Side-chain swaps in a nanobody against a RelE-family toxin

The target is a RelE-family toxin component of a Bacteroidales toxin-antitoxin system, possibly a single domain of it.

Target sequence: MNYSITTSSYFDVAAKKLAKKYPSFKDDLVNFGKSLLENPKQGTELAPGIRKIRMAIKSKGKGKSGGARVITYNFITHEMDGEIVLLLIYDKEDASTAKVNVLKEIIKEEGYPIQ

Starting nanobody: EVQLQASGGGLVQAGGSLRLSCAASGRTEYPYAMAWFRQAPGKEREFVTAISWSGRSTSYTDSVKGRFTISRDNAKNTVYLEMNSLKPEDTAVYYCATMLIGFSNPSAMGLNILYWGQGTQVTVSS

The predicted pose of the binder on its target:
Amino acid sequence: MNYSITTSSYFDVAAKKLAKKYPSFKDDLVNFGKSLLENPKQGTELAPGIRKIRMAIKSKGKGKSGGARVITYNFITHEMDGEIVLLLIYDKEDASTAKVNVLKEIIKEEGYPIQ
Amino acid sequence: EVQLQASGGGLVQAGGSLRLSCAASGRTEYPYAMAWFRQAPGKEREFVTAISWSGRSTSYTDSVKGRFTISRDNAKNTVYLEMNSLKPEDTAVYYCATMLIGFSNPSAMGLNILYWGQGTQVTVSS
């Protein structure tokens, strides 16, 4: 199973804000993406295919537990290929985990395949 | 380690068409999203279009919607940009780029560019 990574519109807005706040953020996101491709099913499963994953922010200096949280949705596309959608990202200090029903609404709104 | 070779640029009259290619070589171990950017003289490099690895998702800057089409052939590690109804304002050096994360919002595209290709010149005469 070969995964690729895409994002939601909600993720893009938040990621841009974090990139302005933390000088290391671009590099941190690239490293996170590589880790995710090597281990697509890491972190805590909140619902089928929906996961919360810790991401370090090096310029924040607090490791993965004190960095950001990324909410992901994994689904199969075609020909044994899958996609990991980065649904949300938030600084640990700024927010708590979104409720599962909100995450499911985002998946429907964005038009991702339901598995 | 990935090399990107953009080609297919040239001189064309307004209303004409061109097809750009971006061939990837070297170690292509990740399923990269690919994008085209362009830079006109005296301006900053701007996003034009992107395509996800699977081809399922595409995005276009507003000024090229309906005129430009991005596609890819993963067996050849090649991305194509079909440019139709070309205008003088499309004149620029066109660059292809790889992204590990295929952002849906054009304003976020620059967050994770891994490799840039050499540019190919497109000149649209009036």

The site spans a strand around target I5 and T7 and helices carrying D12, K16, K26, L29 and L37. The binder's CDR3 pairs its backbone with the strand and lies across the helices, with CDR1 and CDR2 alongside. Numbering is sequential along each chain rather than by an antibody scheme.

All structures and outcomes here come from computation, with no affinity measured. Swaps are in the binder, and each mutant is compared with the template, the best design so far.

Mutant 1. With L to I at position 111 in CDR3, predicted binding is about as strong as the template's. Leucine rests against target A15 and K26, while isoleucine keeps only K26, so the A15 contact seems dispensable. The swap is not kept.

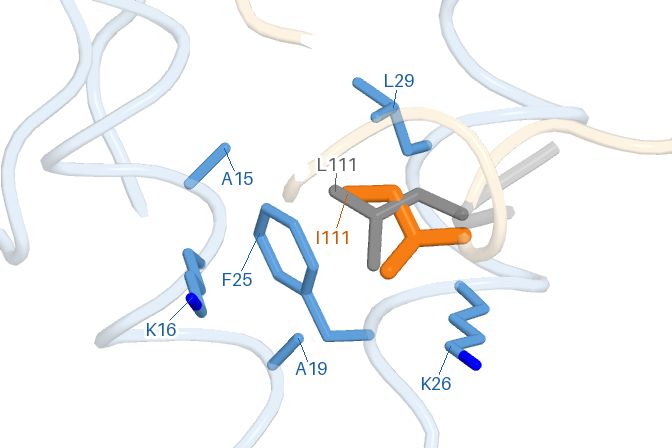
L to I at position 111 beside target A15 and K26, with the old side chain gray, the new one orange and target residues blue. Only one of the repeated predictions is pictured each time, with dashes for its possible hydrogen bonds; only those that persist from model to model count as bonds in the text.

Mutant 2. The model says that Y to L at position 30, I to L at 101 and L to F at 111 greatly weaken the interface. The mutant cannot be placed reliably, so its contacts are unknown. Template I101 fits among target I5, L29 and L86, a hydrophobic patch that may be sensitive to branching, but no swap can be singled out.

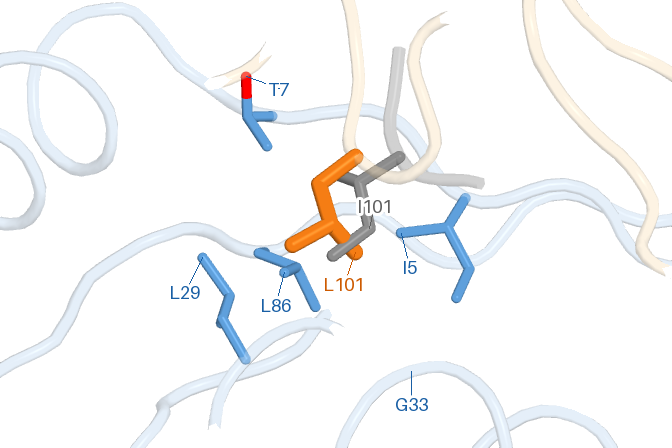
I to L at position 101 near target I5, L29 and L86.

Mutant 3. N to Y at position 105, S to T at 107 and N to F at 112 are predicted to make a poorer binder. Y105 retains the contacts with target D12, and T107 loosens against target K16. F112 meets target F25, K26 and L29, where asparagine only grazed V30. The contacts do not readily explain the decline.

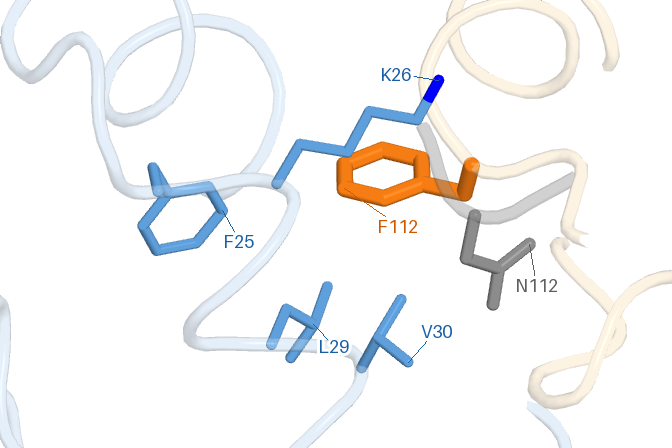
N to F at position 112 near target F25, K26 and L29.

Mutant 4. With Y to D at position 30, S to N at 54 and F to L at 103, predicted binding is far weaker. D30 leaves target K34 and L37, and N54 loses serine's marginal touch on target E83. L103 keeps target T7 and D12 but misses F11 and L29, suggesting that leucine underfills the ring's space.

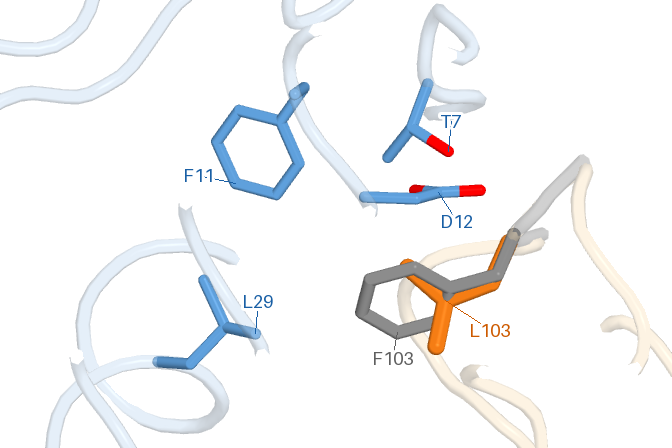
F to L at position 103 near target T7, F11, D12 and L29.

Mutant 5. In the model, Y to V at position 30, I to L at 101 and S to L at 107 weaken the interface severely. Again no dependable binding arrangement emerges. Sharing leucine 101 with mutant 2 makes that swap suspect, although both mutants also replace binder Y30.

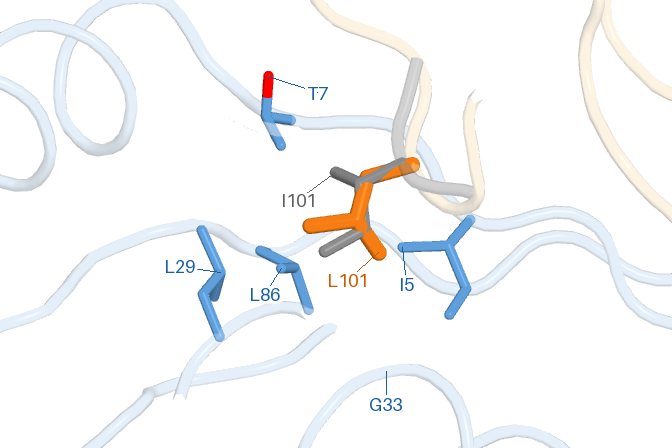
I to L at position 101 near target I5, T7, L29 and L86.

Mutant 6. P to A at position 31, L to Q at 100 and G to R at 102 are expected to give a poorer binder. A31 only skims target S4, where proline sat firmly. Q100 keeps target G33 and L37 but loses K34. R102 preserves the strand pairing and adds hydrogen bonds to target T6, which may not offset the lost nonpolar contact.

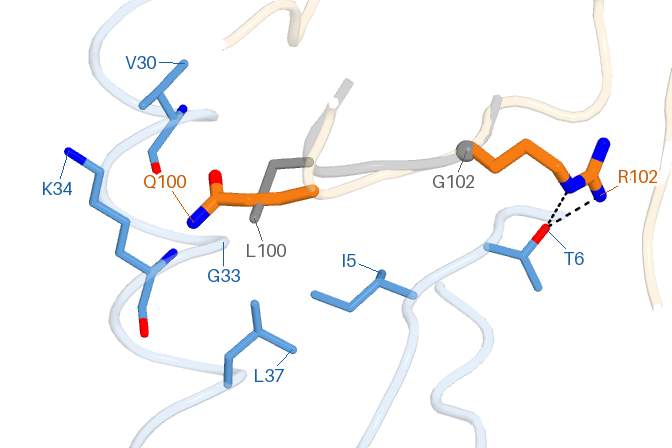
L to Q at position 100 and G to R at 102 near target I5, T6, G33, K34 and L37.

Mutant 7. With F to S at position 103, S to Y at 107 and L to I at 111, computed binding is weaker. Y107 extends from target K16 to A19 and K26, and I111 trades target A15 for L29. S103 hydrogen-bonds to target T7 and D12 but abandons F11 and L29, while binder S104 loses its bonds to T7 and D12. Removing the ring may unsettle this stretch.

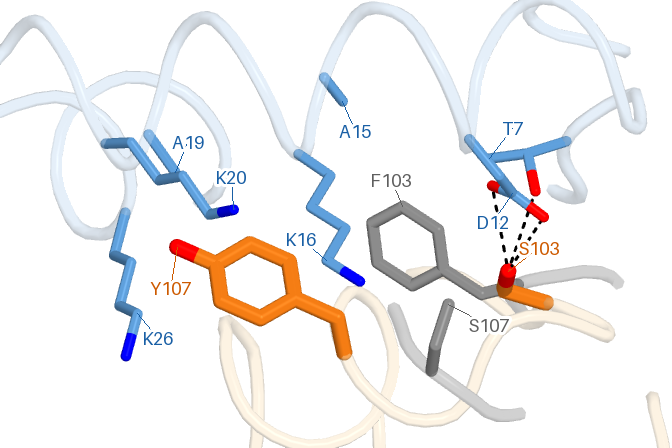
F to S at position 103 and S to Y at 107 near target T7, D12, K16, A19 and K26.

Mutant 8. The model says that S to R at position 104 strengthens the interface. Serine's side-chain bond to target D12 goes, but the backbone bonds to T7 and D12 remain. Arginine lies along target S8 and S9, forms a salt bridge with E110, and hydrogen-bonds to that residue's backbone and to Y112. Its length and charge appear to recruit a patch beyond serine's reach. This becomes the template.

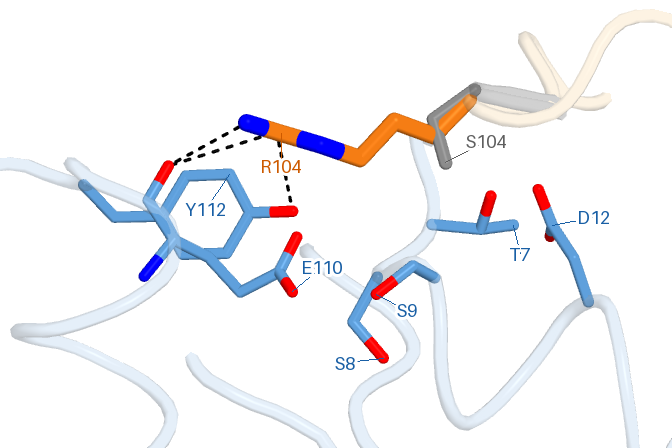
S to R at position 104 near target S8, S9, D12, E110 and Y112.

Mutant 9. G to Y at position 102 is predicted to yield a better binder. The backbone pairing with target I5 and T7 persists, and the ring now covers T6. Tyrosine suits strand geometry and probably buries surface that glycine left open. Although binder R104 loses its bond to target Y112 and binder S107 leaves target K16, this becomes the template.

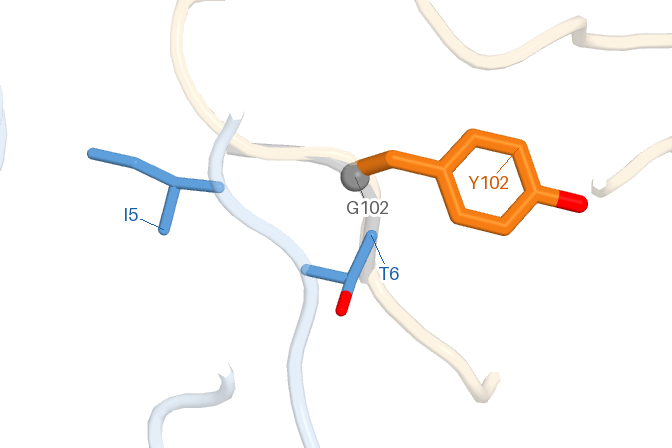
G to Y at position 102 beside target I5 and T6.

Mutant 10. With R to K at position 56, N to G at 112 and L to I at 114, predicted binding is about unchanged. K56 loses arginine's salt bridge to target E83 and its contact with T77. G112 gives up only a faint touch, and I114 still meets target V30. The CDR2 salt bridge therefore looks nonessential. The template stays.

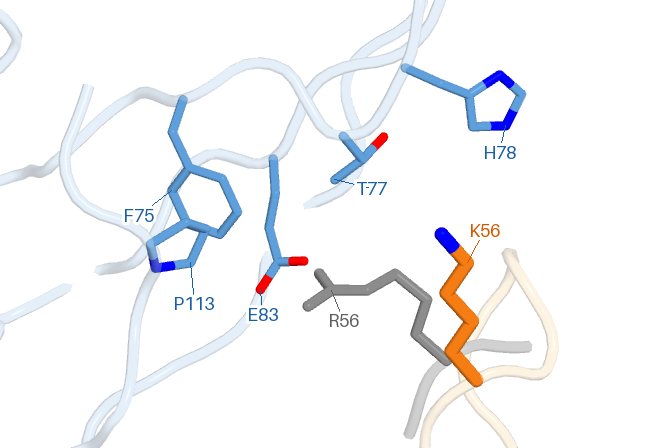
R to K at position 56 near target T77 and E83.

Mutant 11. According to the model, G to S at position 110 leaves the interface about as strong. Both residues merely brush target K26, so the added hydroxyl seems to find little use. The swap is not kept.

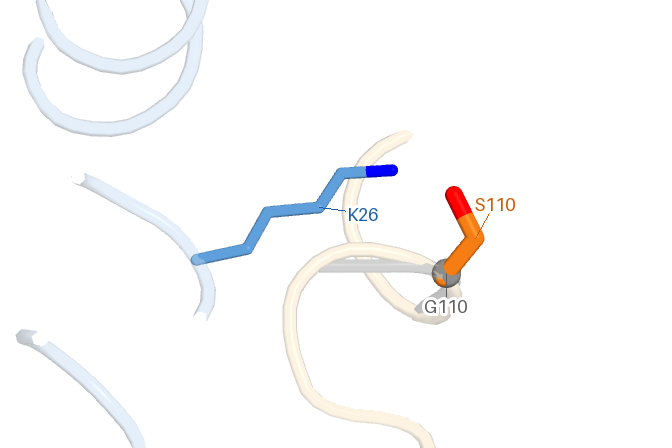
G to S at position 110 beside target K26.

Mutant 12. Y to R at position 30, L to N at 100 and L to A at 111 are predicted to make a much poorer binder. R30 loses target K34, L37 and E38. N100 only skirts the G33, K34 and L37 surface that leucine covered, and A111 leaves target A15, K16 and K26. Binder Y102 also loses its backbone bond to target T7, so shedding hydrophobic contact may shift the whole loop.

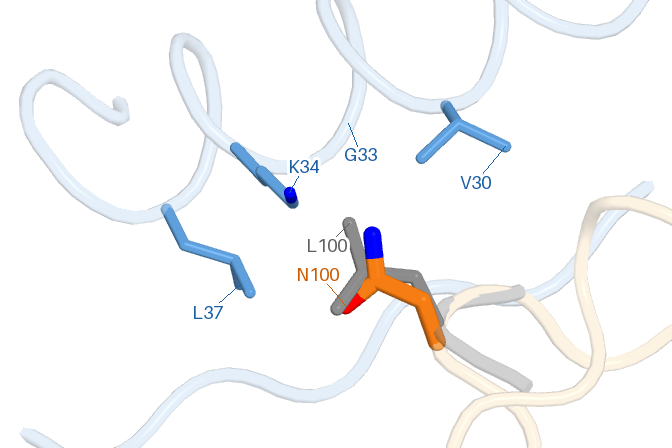
L to N at position 100 near target G33, K34 and L37.

Mutant 13. With Y to L at position 30 alone, modelled binding roughly matches the template's. Tyrosine lies against target K34 and L37 and hydrogen-bonds to E38, whereas leucine just grazes L37. Those contacts apparently contribute little, which points toward the other swaps in mutant 2. Tyrosine stays.

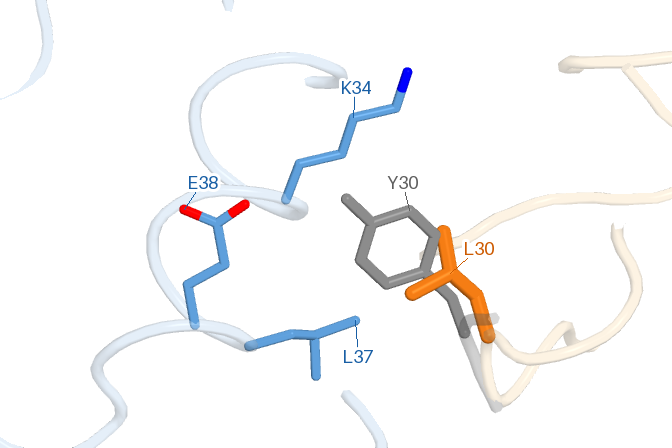
Y to L at position 30 near target K34, L37 and E38.

Mutant 14. The model says that P to S at position 31, A to V at 108 and N to S at 112 strengthen the interface. S31 keeps target S4 but leaves L37, and S112 remains peripheral. V108 meets target D12 and K16 as alanine did, perhaps more snugly. Binder L100 gains target V30, and binder G110 gains a backbone bond to K26. No swap can be credited alone, and all three enter the template.

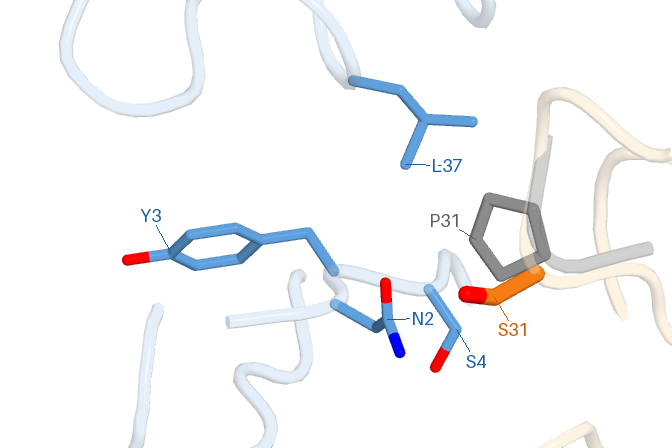
P to S at position 31 near target S4 and L37.

Mutant 15. Y to E at position 30, R to H at 104 and I to D at 113 are expected to leave a poorer binder. E30 loses target K34, L37 and E38, while D113, formerly a marginal contact, meets target V30 and forms a salt bridge with K34. H104 keeps the backbone bonds and S9 but loses target S8, E110 and Y112. Histidine is shorter and mostly neutral, so it plausibly forfeits arginine's benefit.

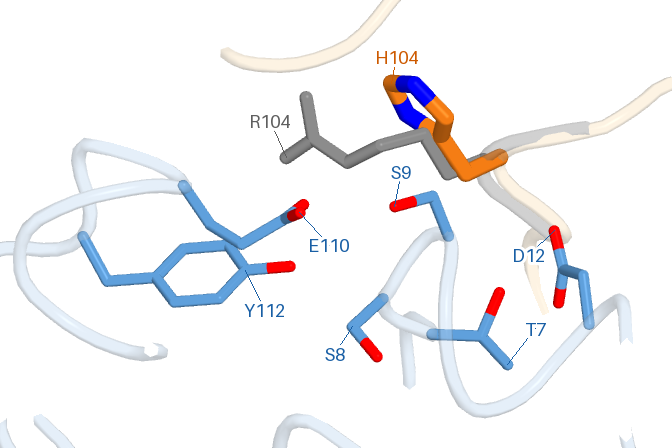
R to H at position 104 near target S8, S9, E110 and Y112.

Mutant 16. With F to K at position 103, predicted binding is weaker. Phenylalanine sits against target T7, D12 and L29, whereas lysine hardly reaches T7 and D12 and forms no salt bridge. Together with the leucine and serine mutants, this suggests a preference for a broad nonpolar ring. Phenylalanine stays.

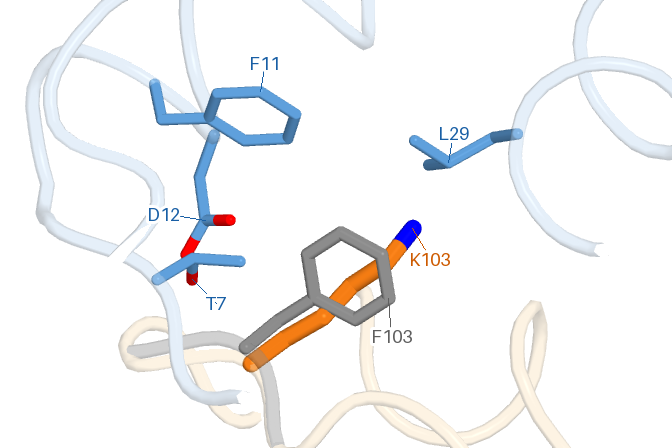
F to K at position 103 near target T7, D12 and L29.

The best design overall is mutant 14, which carries S31, Y102, R104, V108 and S112. It is predicted to bind far better than the starting nanobody, and its interface is modelled with confidence.

Final nanobody: EVQLQASGGGLVQAGGSLRLSCAASGRTEYSYAMAWFRQAPGKEREFVTAISWSGRSTSYTDSVKGRFTISRDNAKNTVYLEMNSLKPEDTAVYYCATMLIYFRNPSVMGLSILYWGQGTQVTVSS

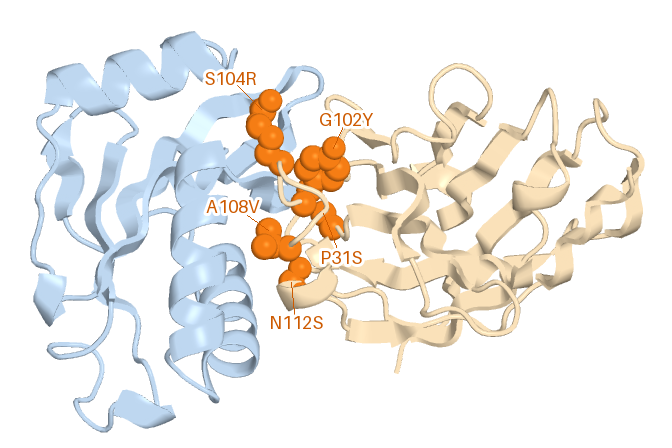
The final complex, with the target pale blue, the binder pale orange and side chains that differ from the start as orange spheres.

The predictions favor a binder anchored by CDR3 positions 100 to 105. Position 102 pairs its backbone with target I5 and T7 and benefits from a tyrosine over T6. Position 103 wants phenylalanine against target T7, D12 and L29. Position 104 wants the long, positive arginine reaching target E110, with the backbones of 104 and 105 bonded to D12. Leucine at 100 and isoleucine at 101 appear to suit the hydrophobic surface around target I5, L29 and L37, though neither is tested alone. S31, V108 and S112 are favored as a set.

The edges look more forgiving, since conservative swaps at binder 56, 110, 111 and 114, and leucine at 30, change predicted binding little. The predictions argue against losing the ring at 103. Less conclusively, because these swaps come in combinations, they also disfavor polar residues at 100, leucine at 101, histidine at 104 and a charge at 30.